# Mutating a nanobody against a Lentisphaerota protein

The starting design is a nanobody (VHH) modelled against a low-complexity protein from unclassified Lentisphaerota, possibly just one domain of it. None of these binders has been made or tested; structures and binding effects alike are predictions.

Target: MPEMKQSKMFHFLRDGKIEDFNRELQRGTAVDLENADLRGVDLRGCNLKGVSLKGAYMSYTDLRGLDLRFSNLEGASIKSAKISGAYFPENIMPEEILMSVTQGTRMRTVKHHVYEEKGKEQ

Starting binder: QVQLVESGGRLVQTGGSLRLSCAASGDTFSSMSVGWFRQAPGKEREFVAAIGRGGDRTYYADSVAGRFTISRDNAKNTVALQMNSLKPEDTAIYYCAALEMSPGEVDDVYWGQGTQVTVSS

Structure prediction before any mutation:
Amino acid sequence: MPEMKQSKMFHFLRDGKIEDFNRELQRGTAVDLENADLRGVDLRGCNLKGVSLKGAYMSYTDLRGLDLRFSNLEGASIKSAKISGAYFPENIMPEEILMSVTQGTRMRTVKHHVYEEKGKEQ
Amino acid sequence: QVQLVESGGRLVQTGGSLRLSCAASGDTFSSMSVGWFRQAPGKEREFVAAIGRGGDRTYYADSVAGRFTISRDNAKNTVALQMNSLKPEDTAIYYCAALEMSPGEVDDVYWGQGTQVTVSS
């Protein structure tokens, strides 16, 4: 379920105060955005390097131009997000991005995909 | 700018087969990930199948697994959806969509205009 975090850092994003978020991040303030409700938020200009977005809900979120290469996006969903110009981590296959942006599936990270008895995948 | 055109949609009987094709303008189609999606009247668009740039990764919705096969022919700049054992529940407008990426960077997502598939009882 999407989490409405209680932290100042989360509310900076929800309130569109991106420069305040970036300033506090640079000061070393801890950030918890895992499973966060970021639906409809405009994140353009946000520095998310080293910030985990694992499981984050980013439907209709504006991600254009963001550098997400150093963020954890495992399990995040981006249904109908604006993603043009964004850089995605190498461990997320383009098909995962396509499925998530179109249908809101949770993005999976790269696995060594060999069919084995103990860990079948589709 | 990339344009996608679906073709092959028509009326078929339950248990029949149909092959859809998605063709793209331009030389970059072989570098794109492509998916098929469908929307029945009054329902949300849903995922059907997707295929990676090299054709080595394929993905299917549970509702079509074992009945539908996605494939690509990069020499012809096409992606196909072979639909077997069709059911009335497969009736929908079928759309292809493609994700274009430069190394690491999303360029854009492109959609076709759709092709109607109708499966009669």
């Amino acid at each position: 379920m999407p989490e409405m975090k209680q932290s100042k850092m989360f509310h900076f994003l929800r309130d569109g105060k991106i420069e305040d978020f970036n300033r506090e991040l640079q000061r070393g303030t801890a950030v918890d955005l895992e499973n966060a409700d970021l639906r409809g938020v405009d994140l353009r200009g946000c520095n998310l390097k080293g910030v985990s977005l694992k499981g984050a809900y980013m439907s209709y979120t504006d991600l254009r131009g963001l550098d997400l290469r150093f963020s954890n996006l495992e399990g995040a969903s981006i249904k109908s997000a604006k993603i043009s110009g964004a850089y995605f981590p190498e461990n997320i296959m383009p098909e995962e991005i396509l499925m998530s942006v179109t249908q809101g599936t949770r993005m999976r990270t790269v696995k060594h995909h060999v069919y084995e008895e103990k860990g079948k995948e589709q | 700018q990339v344009q996608l055109v679906e073709s092959g949609g028509r009326l078929v009987q339950t248990g029949g087969s149909l092959r859809l094709s998605c063709a793209a303008s331009g030389d970059t189609f072989s570098s794109m990930s492509v998916g098929w999606f469908r929307q029945a009247p009054g329902k949300e668009r849903e995922f059907v199948a997707a295929i990676g740039r090299g054709g080595d990764r394929t993905y299917y919705a549970d509702s079509v697994a074992g009945r539908f096969t996605i494939s690509r022919d990069n020499a012809k700049n096409t992606v196909a959806l072979q639909m077997n054992s069709l059911k009335p529940e497969d009736t929908a407008i079928y759309y292809c969509a493609a994700l274009e990426m430069s190394p690491g960077e999303v360029d854009d997502v492109y959609w076709g205009q759709g092709t109607q598939v109708t499966v009669s009882s």

Numbering is sequential along each chain rather than by an antibody scheme. The binder covers the target's P94–Q103 helix and the preceding loop. S33, R57, Y59, L99 and M101 surround the start of the helix, while framework residues F37, F47 and W111 meet its far end. CDR3 residues G104–V106 follow the target's I83–F88 loop.

Mutations are always in the binder, and their contact partners belong to the target. Each variant is built on the reference, the best design so far.

## V109L

V109, in CDR3, grazes target I83, L98 and V101. Our model suggests that V109L enhances recognition of the target, and it becomes the reference. Leucine lightly touches L98, V101 and T102. Its extra length may suit this largely nonpolar helix face, though contact remains loose.

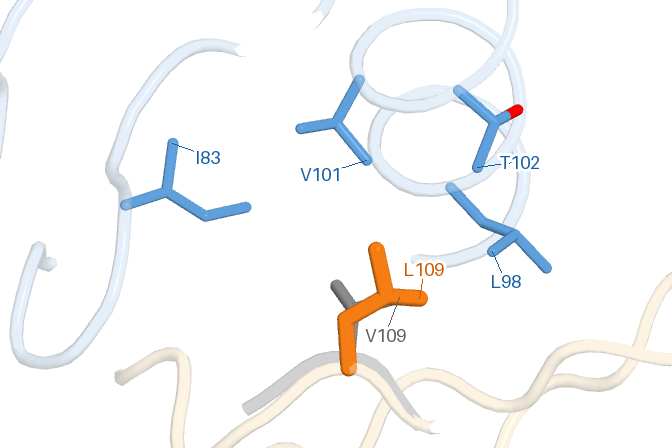
V109L near I83, L98, V101 and T102, with the old side chain gray, the new one orange and target residues blue. In every panel, a dashed line is a polar contact in that particular model; the text goes by what most predictions agree on, which may be fewer bonds.

## S33N/G52N

S33, in CDR1, packs against target P94 and E95 and hydrogen-bonds to E95, which CDR2's G52 brushes. With both asparagines in place, binding is expected to be severely compromised. No reliable bound arrangement emerges, so crowding near E95 is only a guess.

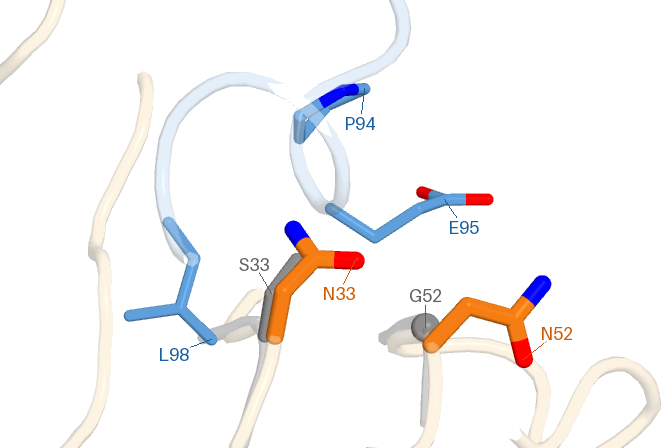
S33N/G52N beside P94, E95 and L98.

## S33Y/R57N/E105L

Besides S33, this replaces CDR2's R57, which lies on target M93 and salt-bridges E95, and CDR3's E105, which rests on G85 and Y87 and hydrogen-bonds to Y87. Against the reference, the variant is predicted to bind more weakly.

Y33 and L105 keep the packing but lose the hydrogen bonds, and N57 only skims E95, E116 and E117. Binder Y59 leaves M99. Together these losses may outweigh new contacts from D108 to S84 and L109 to V101.

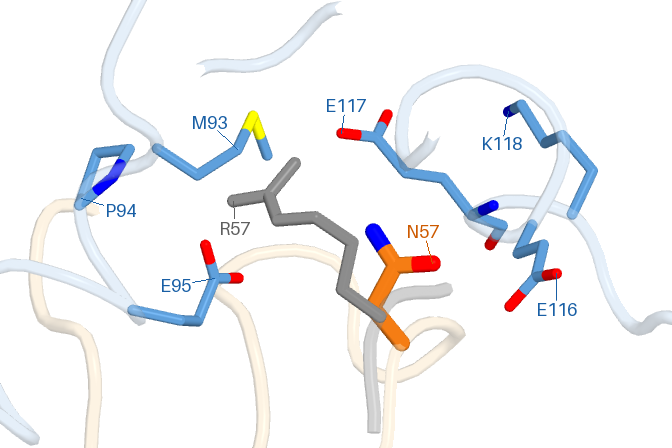
R57N among M93, P94, E95 and E116–K118.

## S33D/D107P/D108S

S33, the hydrogen-bond partner of target E95, changes along with two CDR3 aspartates that brush S84. Swap these in and the nanobody ends up a far weaker binder in the model. It finds no dependable placement. D33 could repel E95, or proline could distort CDR3, but neither is tested alone.

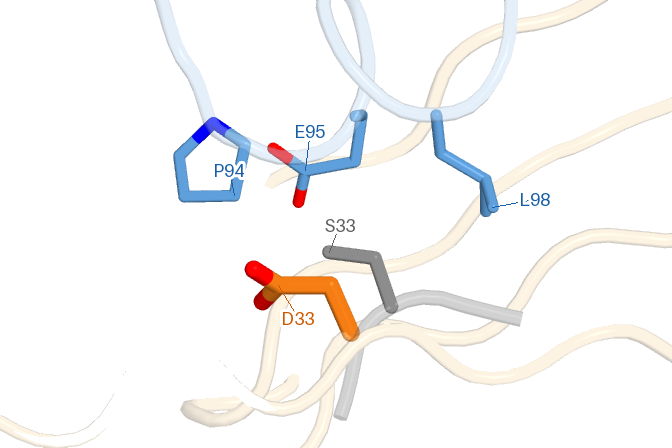
S33D near P94, E95 and L98.

## P103G/E105R

In CDR3, P103 grazes target Y87, while E105 packs on G85 and Y87 and hydrogen-bonds to the tyrosine. In this variant, predicted recognition improves, making it the reference.

G103 still grazes Y87, and R105 keeps the packing without the hydrogen bond, so the contacts do not explain the gain. Glycine may relax the loop, or removing a negative charge may help.

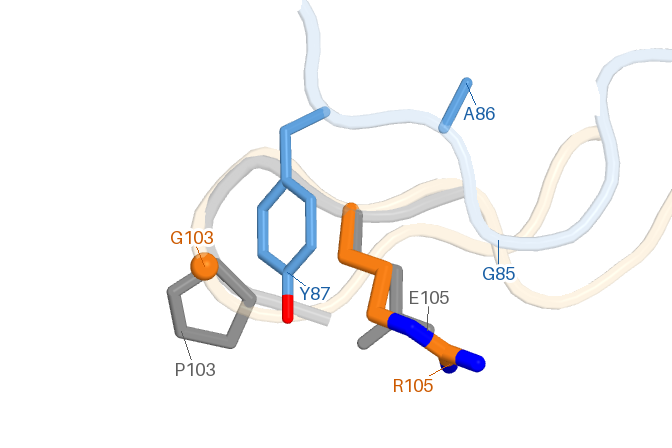
P103G/E105R alongside G85, A86 and Y87.

## S30T/G104R/D107M

S30, in CDR1, has no lasting contact. G104 forms a backbone hydrogen bond with target F88, and D107 brushes S84. The variant is predicted to bind more tightly than the reference, and replaces it.

R104 keeps the backbone bond, lies against R69 and E90, and adds hydrogen bonds to the backbone of F88, P89 and I92. Arginine's several donors suit such exposed carbonyls. T30 and M107 add no contacts, so R104 is the plausible contributor, though it is not isolated.

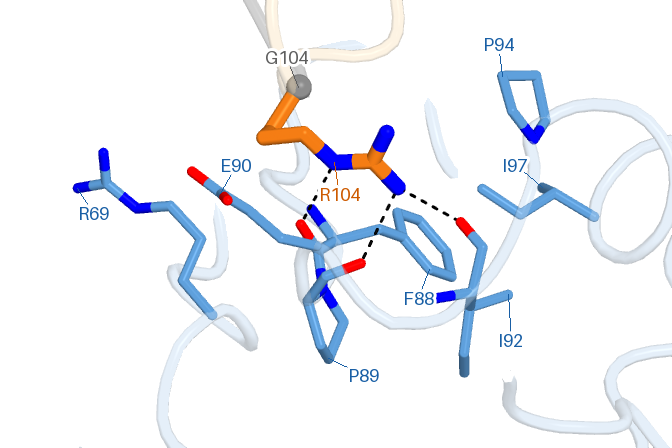
G104R with R69, F88–E90, I92, P94 and I97.

## S33R/R53K/V106W

S33 bonds to target E95, and CDR2's R53 grazes P94 and E95. V106 sits against I83 and F88, its backbone bonded to G85 and A86. Our model suggests that these mutations greatly hinder recognition.

W106 reaches further, to I97, L98 and V101, but binder L99 loses I97 and L98, as though displaced. R33 makes no hydrogen bond, K53 loses contact, and R57's salt bridge disappears. Gains elsewhere, including a salt bridge from binder E44 to K79, apparently cannot compensate.

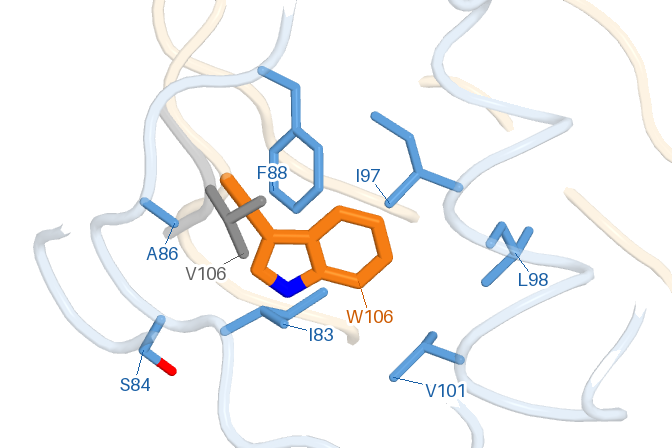
V106W among I83, S84, A86, F88, I97, L98 and V101.

## V106L

Here V106, against target I83 and F88, changes alone. With leucine, binding is expected to be compromised. Packing partners and backbone bonds stay the same, leaving the loss unexplained. Compact, beta-branched valine may better fit the space and support an extended backbone.

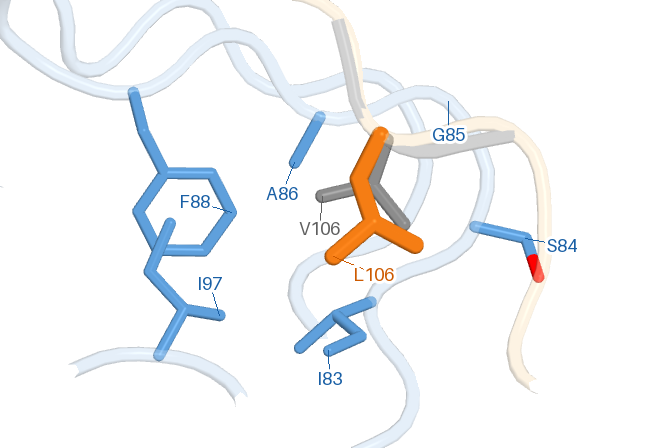
V106L with I83–A86, F88 and I97.

## I51Y/L99M

CDR2's I51 hardly reaches target E95, while CDR3's L99 packs against I97 and L98. Compared with the reference, the variant is predicted to bind much more weakly.

M99 keeps both partners and adds P94, which binder R53 now also packs against. Y51 makes no lasting contact, and both S33 and R57 lose their bonds to E95. The bulky tyrosine may shift the neighboring loops, although methionine could contribute.

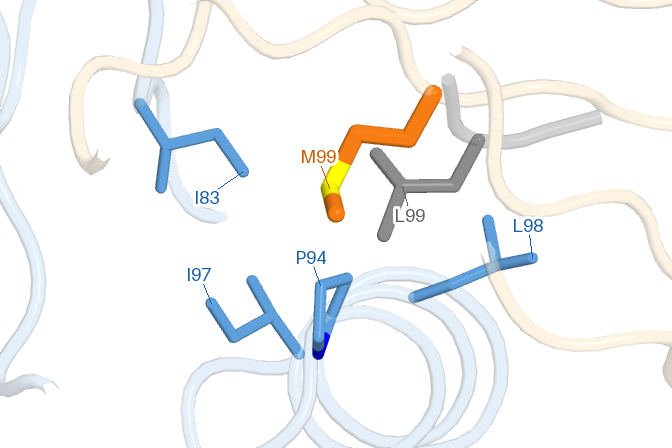
L99M near I83, P94, I97 and L98.

## R53I/D56S/D108N

R53 skims target P94 and E95, CDR2's D56 has no regular partner, and D108 brushes S84. Swap in all three and the modelled nanobody binds about like the reference, which stays.

I53 settles on P94, while S56 and N108 add nothing. S33 and R57 lose their bonds to E95, and binder M101 leaves I97. New packing by I53, and by R57 on E95, may offset this.

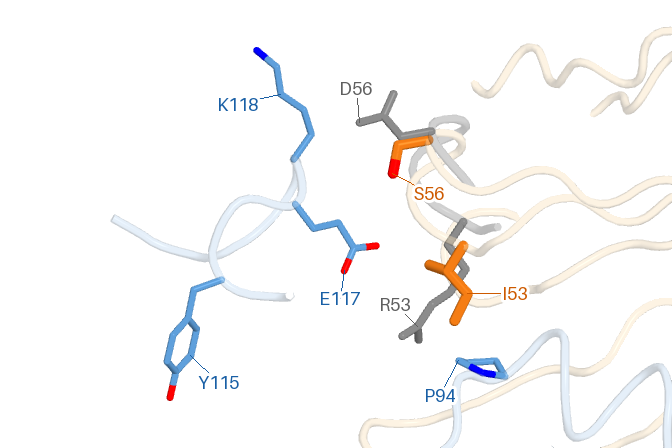
R53I/D56S with P94, Y115, E117 and K118.

## D56P/R105G

D56 makes no sustained contact, whereas R105 lies on target G85 and Y87. In this variant, predicted recognition is far poorer than in the reference.

G105 only grazes A86 and Y87, and P56 stays clear. S33 gains a bond to E95's backbone and R53 packs on P94, yet uncovering Y87 probably costs more. Proline may also strain CDR2.

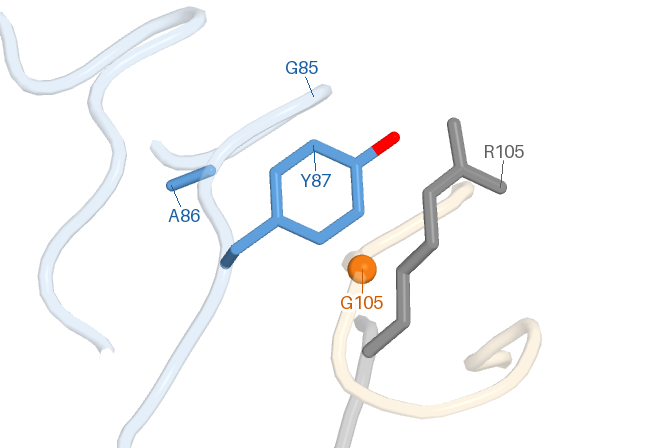
R105G beside G85, A86 and Y87.

## S33V/G52S/R105K

S33 packs on target P94 and bonds to E95, G52 brushes E95, and R105 covers G85 and Y87. The variant is expected to bind about as well as the reference and is not carried forward.

V33 gives up the hydrogen bond but adds L98, S52 packs on E95, and K105 keeps arginine's partners. Close packing by small residues seems able to replace the polar bond.

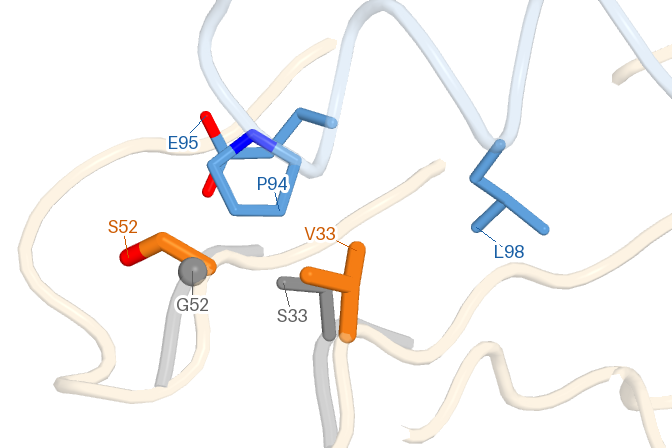
S33V/G52S near P94, E95 and L98.

## G35Q

G35, in CDR1, just touches target L98. Our model suggests that G35Q sharply hinders recognition. Yet glutamine packs on L98 and T102 and hydrogen-bonds to T102, while binder A50 gains M99. The added contacts do not account for the loss; perhaps the helix needs the room that glycine leaves.

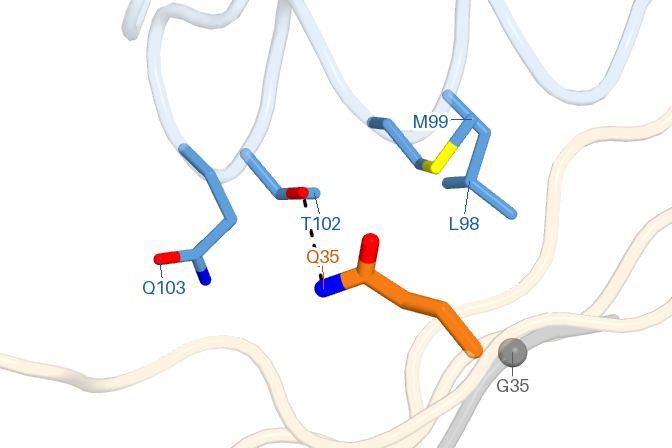
G35Q facing L98, M99, T102 and Q103.

## R57E/L109T

R57 rests on target M93 and salt-bridges E95, and L109 lightly touches L98, V101 and T102. With both mutations, computed binding is about unchanged, so the reference stands.

E57 retains M93 without the salt bridge, and T109 loses contact. Tolerance of this charge reversal suggests that packing on M93 matters more than charge.

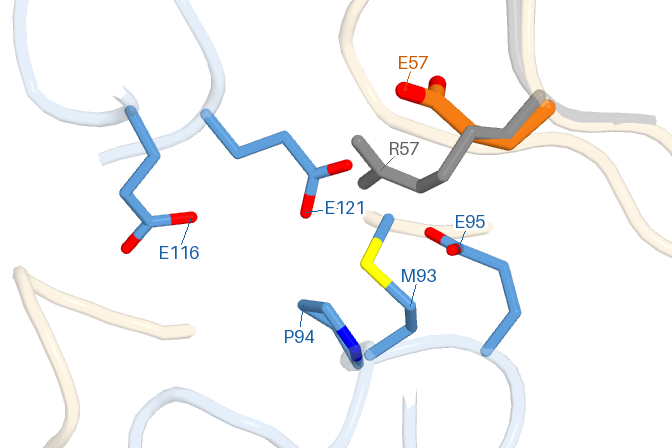
R57E with M93–E95, E116 and E121.

## A50F/I51N/R57N

In CDR2, A50 has no lasting contact, I51 grazes target E95, and R57 engages M93 and E95. Against the reference, the variant is predicted to bind far more weakly.

F50 meets E95 and L98, N51 touches nothing consistently, and N57 hydrogen-bonds to E95 but abandons M93. S33 loses E95 and Y59 loses M99, suggesting that the new ring pushes the helix out of place.

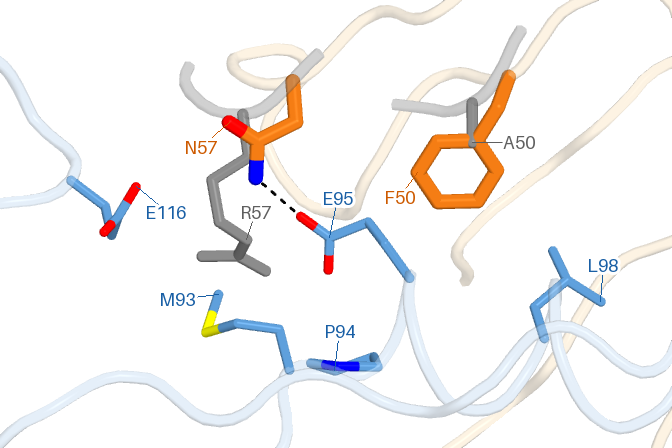
A50F/R57N among M93–E95, L98 and E116.

## What this target wants from a binder

The best design carries S30T/P103G/G104R/E105R/D107M/V109L. Its interface is confidently modelled, and its predicted binding is far better than the starting design's.

Final binder: QVQLVESGGRLVQTGGSLRLSCAASGDTFTSMSVGWFRQAPGKEREFVAAIGRGGDRTYYADSVAGRFTISRDNAKNTVALQMNSLKPEDTAIYYCAALEMSGRRVMDLYWGQGTQVTVSS

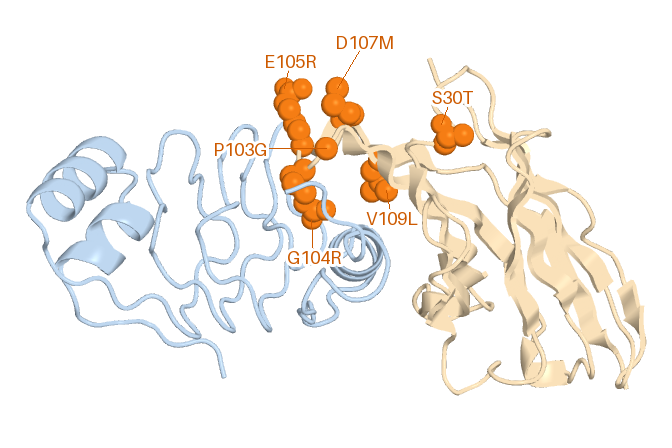
The final complex, with the target pale blue, the binder pale orange and side chains differing from the start as orange spheres.

Along the target's loop, the predictions favor a CDR3 that bonds backbone to backbone. They favor arginine at binder position 104 to reach the carbonyls, arginine or lysine at 105 to cover Y87, and valine at 106 against I83 and F88.

On the helix, they favor a hydrophobic surface from binder F37, F47, L99, M101 and W111, with Y59 against E95 and M99. Leucine beats valine at 109, though that contact seems dispensable. Position 33 suits a small serine or valine, and 57 a side chain long enough to lie on M93, of either charge.

The predictions argue against enlarging G35 or V106 and, less certainly because the mutations came in groups, against bulk at 33 or 50, replacing I51, or glycine at 105. Extra contacts are a poor guide where the fit is already close.